# Design review: a minibinder against a Clostridium nucleotidyltransferase domain-containing protein

Target sequence: MLEKKEIEKIILDTIPKDKTEAIYIFGSYNTEFFDEDSDIDIGWFCKNVTEKERVLLEYELEEKIGRAVDLVIPNKNKILILNEILAGQWIGELSDEFCIWFDDNITDIQDQAEDLLKLM

Starting binder sequence: LSREEIDRVLDRAIEIARERGLDPRTAKDAVPIVREALESVGIRADERAVIEIATQFPVRLAWDRLRRNR

All structures and effects on binding described here were computed, so they are plausible estimates and not measurements.

## The binder's loop and third helix

The first candidate, R25K+V59P, gave a predicted loss against the starting design, which remained the template. Binder loop residue R25 had rested against target W90, and V59 in helix 3 against target L94 and F102. The mutant could not be placed reliably on the target. Proline may have disturbed the helix, but its effect was not isolated.

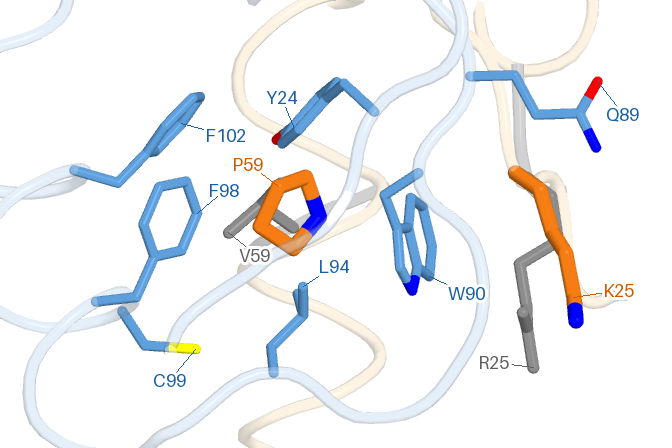
R25K+V59P with target W90, L94 and F102, showing old side chains in gray, new ones in orange and target residues in blue. Only one of the repeated predictions is pictured each time, with dashes for its possible hydrogen bonds; the text goes by what most predictions agree on, which may be fewer bonds.

P58I left predicted binding about the same, and the template was kept. Proline and isoleucine at this helix 3 position both only grazed target W90. Nearby, binder T55 and V59 lost their respective contacts with target A87 and L94.

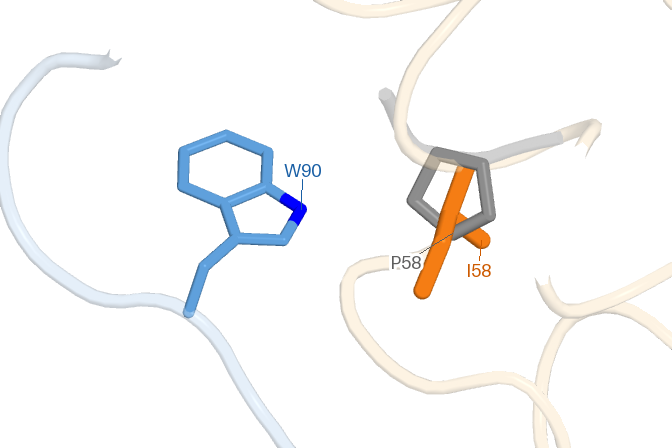
P58I beside target W90.

T26N was expected to enhance affinity and became the template. In the binder loop, threonine had simply leaned on target Q89, whereas asparagine also formed a hydrogen bond to it, plausibly because the two amides could pair. Binder R25 gained a backbone-to-backbone hydrogen bond with target W90, and binder R3 a hydrogen bond to target T107.

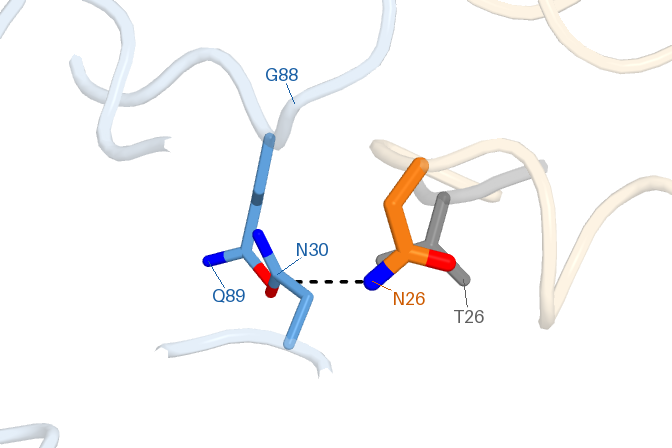
T26N with target N30, G88 and Q89.

With R3V+Q56W, the modelled interface deteriorated sharply, and no dependable binding mode emerged. Binder R3 in helix 1 had bonded to target T107, while Q56 in helix 3 had touched target I106 and hydrogen-bonded to T107 and Q110. A bulky indole may have fitted poorly there, although either mutation could have been responsible.

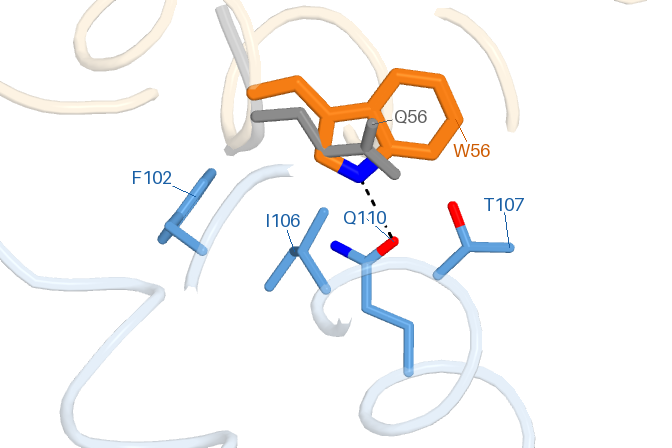
Q56W among target F102, I106, T107 and Q110.

T55L was predicted to diminish binding. This helix 3 threonine had lain at the edge of contact with target L86, A87, F102 and Q110. The larger leucine may have lacked room, but the complex was too uncertain to show a cause.

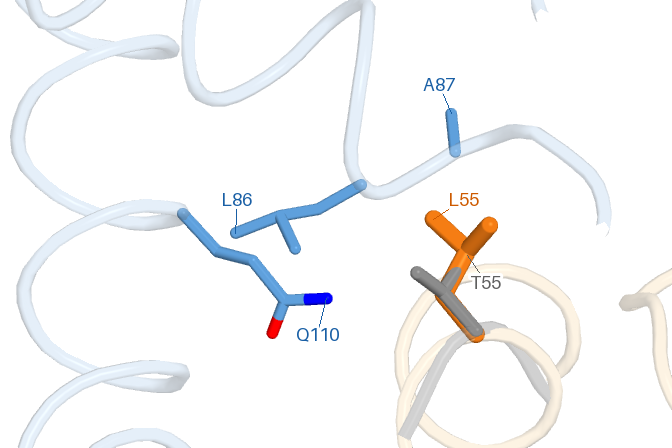
T55L near target L86, A87 and Q110.

R25T+Q56L produced a large predicted loss, with no trustworthy placement of the binder. Leucine at binder position 56 could not supply glutamine's side-chain hydrogen bonds to target T107 and Q110, and threonine in the loop offered less reach along target W90. Either change might have mattered.

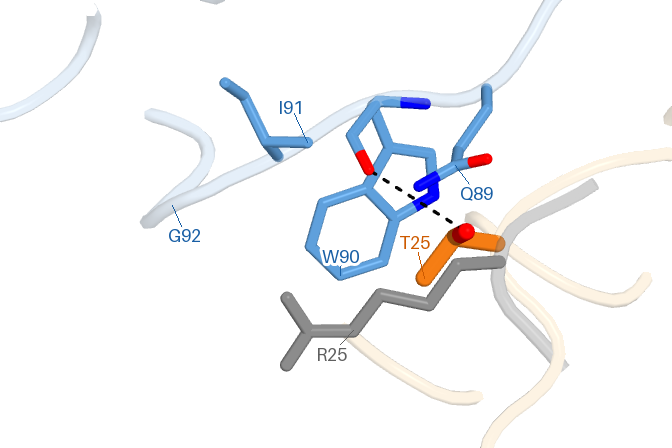
R25T with target Q89, W90, I91 and G92.

## Along the target's helical face

E52R was predicted to boost binding greatly and became the template. The helix 3 glutamate had sat close to the like charge of target E114. Arginine kept the backbone hydrogen bond and packing with target Q110, lay against E114, and formed salt bridges to D111 and E114. Turning repulsion into attraction probably outweighed the loss of binder R3's bond to target T107 and the approach of binder R48 to positively charged target K118.

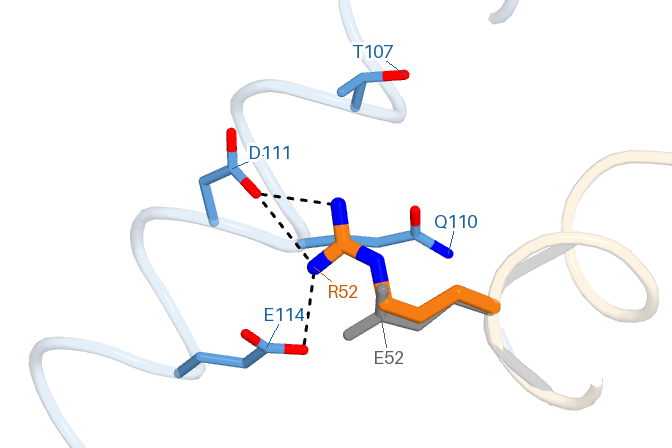
E52R facing target T107, Q110, D111 and E114.

Q56R+W63S was expected to reduce affinity. Binder R56 preserved glutamine's contact with target I106 and its hydrogen bonds to T107 and Q110. Farther along helix 3, W63 had covered target D96, C99 and I100, whereas serine reached only C99. The missing aromatic surface seemed the likelier cause, though neither mutation was examined alone.

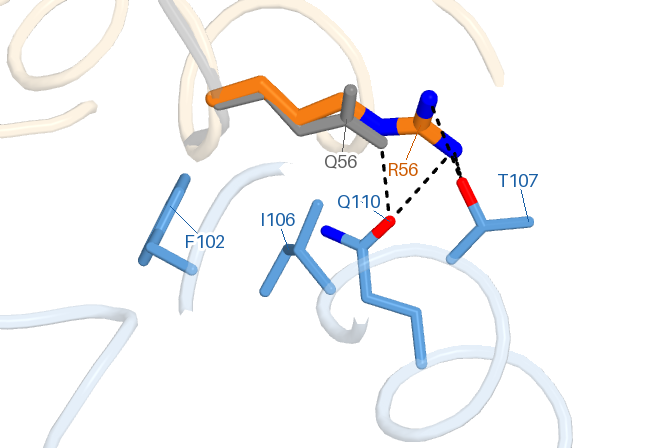
Q56R with target F102, I106, T107 and Q110.

R3Y+R48P made no appreciable difference to predicted binding and was not adopted. Binder R3 had only brushed target D103, while tyrosine settled against T107. In helix 3, proline removed both R48's salt bridge to target E114 and its unfavorable proximity to target K118, so gains and losses may have cancelled.

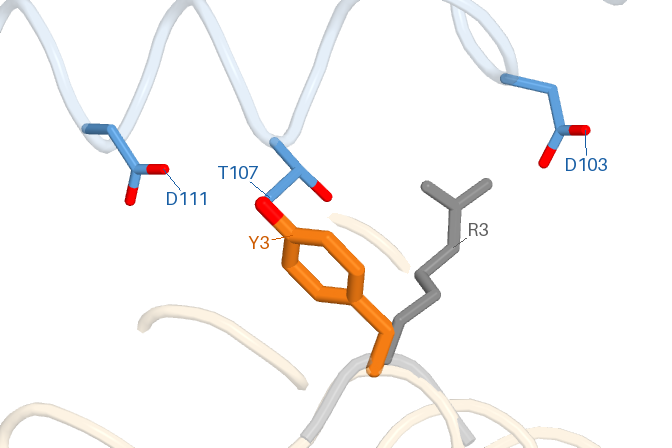
R3Y near target D103, T107 and D111.

## The target loops around N30 and W90

The modelled interface improved with N26L+L66I, which became the template. Binder L26 gave up the hydrogen bond to target Q89 but spread across N30, G88 and Q89, and binder K28 gained a hydrogen bond to the target N30 backbone. Helix 3 position 66 stayed on the fringe of target L94, D96 and C99. The contacts suggested broader loop packing as the reason, without separating the two mutations.

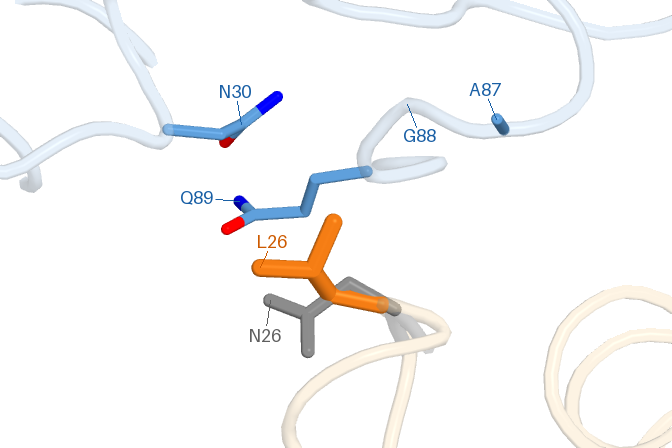
N26L with target N30, A87, G88 and Q89.

R25Q+W63S brought a large predicted loss. Glutamine still touched target W90 but lacked binder R25's hydrogen bonds to the backbones of target W90 and G92. Binder S63 again reached only target C99, and binder V59 lost target F98 and C99. Both the loop and the helix thus gave up contacts.

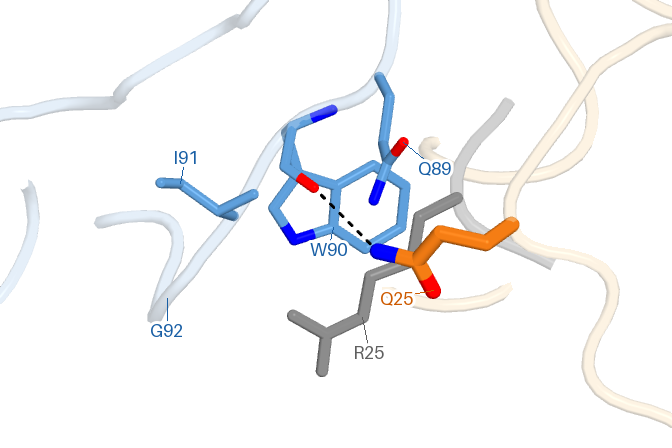
R25Q beside target Q89, W90, I91 and G92.

R25K+P58A was expected to reduce affinity substantially. Binder K25 stayed against target W90 without arginine's hydrogen bonds to W90 and G92. Binder A58 gained a backbone hydrogen bond to target W90, but binder T55, V59 and W63 each lost some packing. The damage could not be assigned to either mutation.

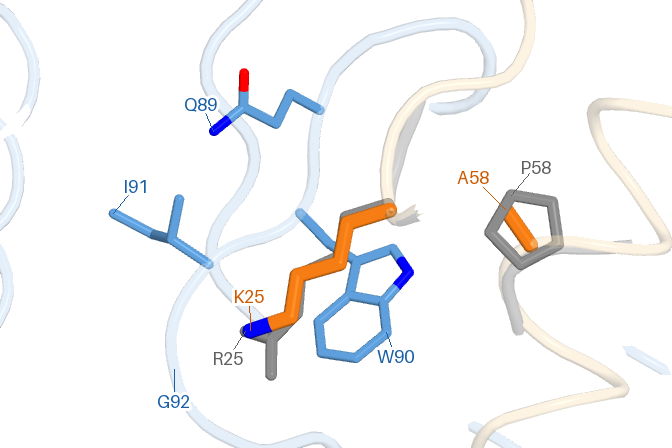
R25K+P58A with target Q89, W90, I91 and G92.

For R25Y+R48P, the modelled interface deteriorated markedly. Binder Y25 retained only the packing against target W90, and neighboring L26 and K28 let go of target N30. Proline in helix 3 abolished the salt bridge to target E114, so separate parts of the interface were affected at once.

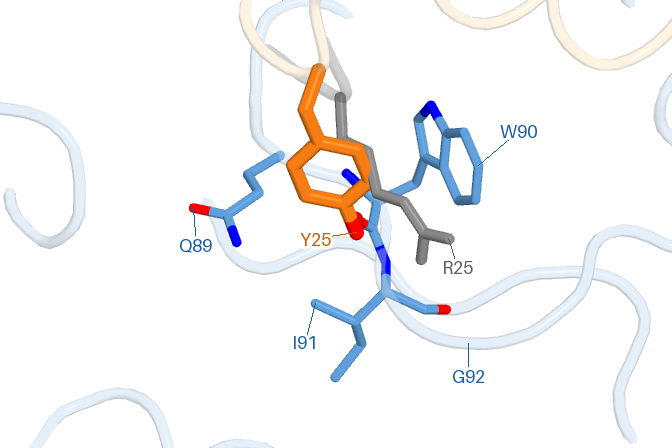
R25Y near target Q89, W90, I91 and G92.

## The target's acidic patch at D111 and E114

R25K+R52K left expected affinity essentially unchanged, and the template stood. Binder K52 reproduced arginine's salt bridges to target D111 and E114, suggesting that positive charge was what this position needed. Binder K25 lost arginine's hydrogen bonds and scarcely met target W90. New packing by binder Q56 on target F102, and by binder R60 on target D103, may have compensated.

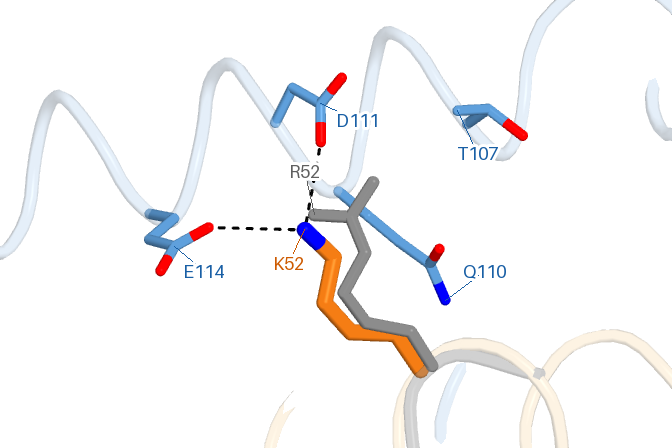
R52K facing target T107, Q110, D111 and E114.

R48L was predicted to diminish binding severely. The helix 3 arginine had both rested on target E114 and formed a salt bridge with it, whereas leucine hardly reached it. Losing the charge pair was a plausible cause. Its loss had been tolerated in R3Y+R48P, however, perhaps because that candidate added a tyrosine contact and relieved a repulsion from target K118 that this template no longer had.

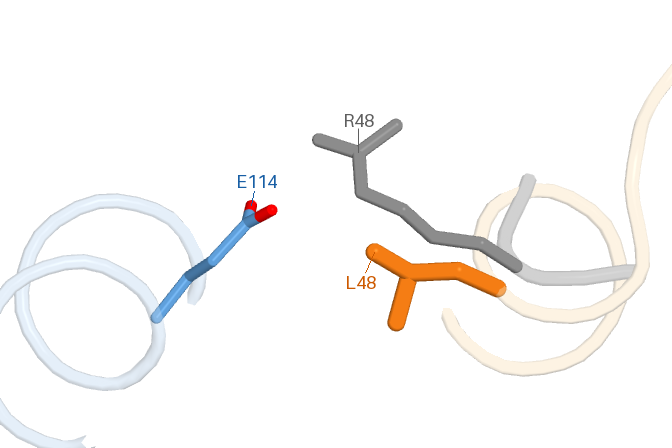
R48L beside target E114.

With R48K, predicted binding held level and the template stayed. Lysine gave up the close packing against target E114 but kept the salt bridge, supporting the inference that charge mattered more than shape here.

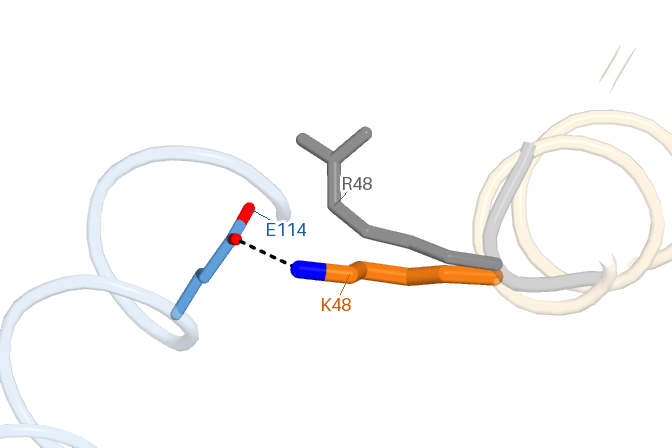
R48K beside target E114.

## Binder loop positions 25 and 26

A large predicted loss followed from R25V. Valine touched target Q89 instead of W90, and the hydrogen bonds to target W90 and G92 disappeared. Binder L26 also lost target G88, and binder K28 its bond to target N30. The short, branched side chain probably changed how the loop was seated.

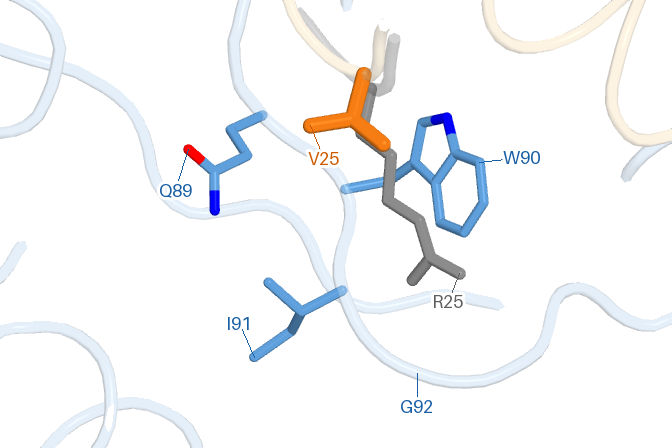
R25V with target Q89, W90, I91 and G92.

L26W had little effect on expected affinity and was not carried forward. Tryptophan kept leucine's contacts with target N30 and Q89 but not G88, and binder K28 lost its hydrogen bond to the target N30 backbone.

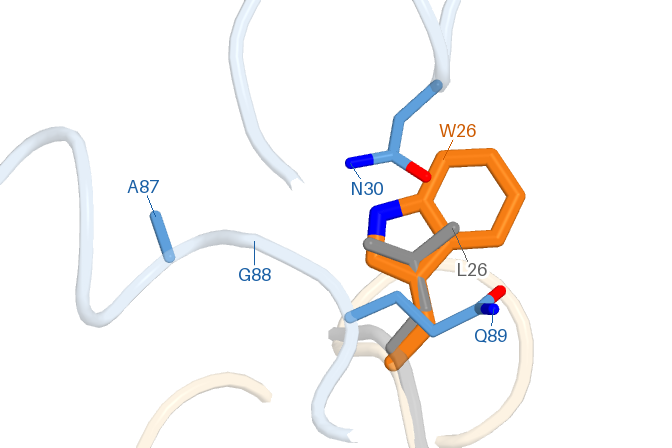
L26W near target N30, A87, G88 and Q89.

L26F was neutral in the prediction, leaving the template in place. Phenylalanine covered target N30, G88 and Q89 as leucine had, while binder K28's hydrogen bond was again absent. This surface appeared to accept an aromatic ring without rewarding it.

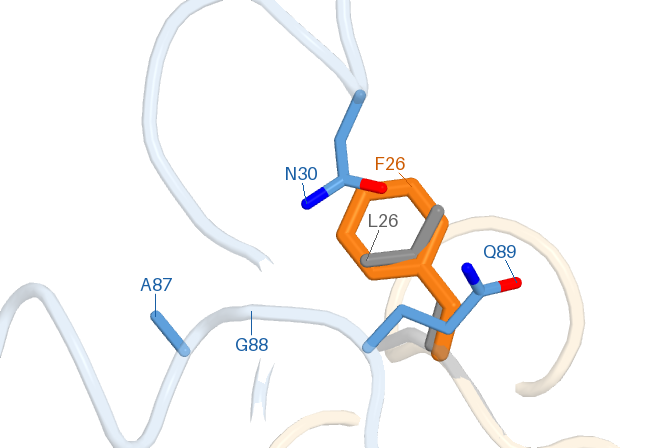
L26F near target N30, A87, G88 and Q89.

## The whole interface

The best design overall carried T26L+E52R+L66I relative to the start, with a large predicted gain and a confidently modelled interface.

Its sequence: LSREEIDRVLDRAIEIARERGLDPRLAKDAVPIVREALESVGIRADERAVIRIATQFPVRLAWDRIRRNR

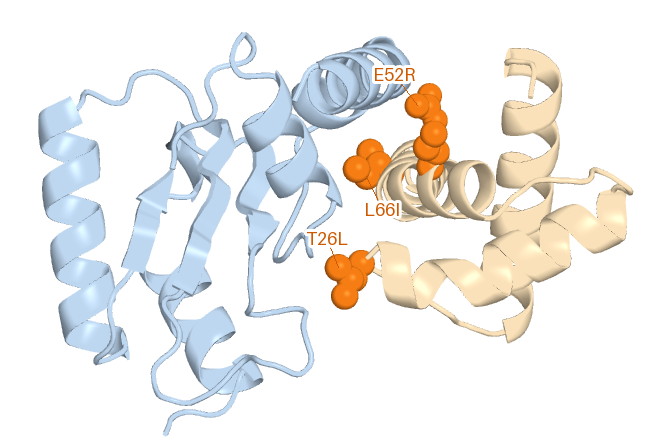
The whole complex, with the target in pale blue, the binder in pale orange and the side chains of T26L+E52R+L66I as orange spheres.

The predictions favored positive charge opposite target D111 and E114, with arginine or lysine at binder positions 48 and 52. Replacing the glutamate at 52 gave the clearest gain. Binder R60 and R70 made further salt bridges, to target D103 and D96 respectively, but were never varied.

In the binder loop, arginine was the safest choice at 25, where it lay on target W90 and bonded to the W90 and G92 backbones. Lysine was tolerated there only alongside R52K. Position 26 accepted leucine, phenylalanine or tryptophan against target N30 and Q89.

Along helix 3, the favored design kept a small T55 against target A87 and a hydrogen-bonding Q56 at target T107 and Q110. Nonpolar packing came from binder V59 on target L94, F98, C99 and F102, from A62 on target W90, and from W63 around target C99 and I100. Position 62 was never varied, and the evidence for 56, 59 and 63 came only from paired mutations.

The predictions argued against valine at binder position 25, leucine at 48 or 55, and glutamate at 52. With less certainty, they also disfavored other uncharged residues at 25, hydrophobic residues at 56, proline at 59 and serine at 63.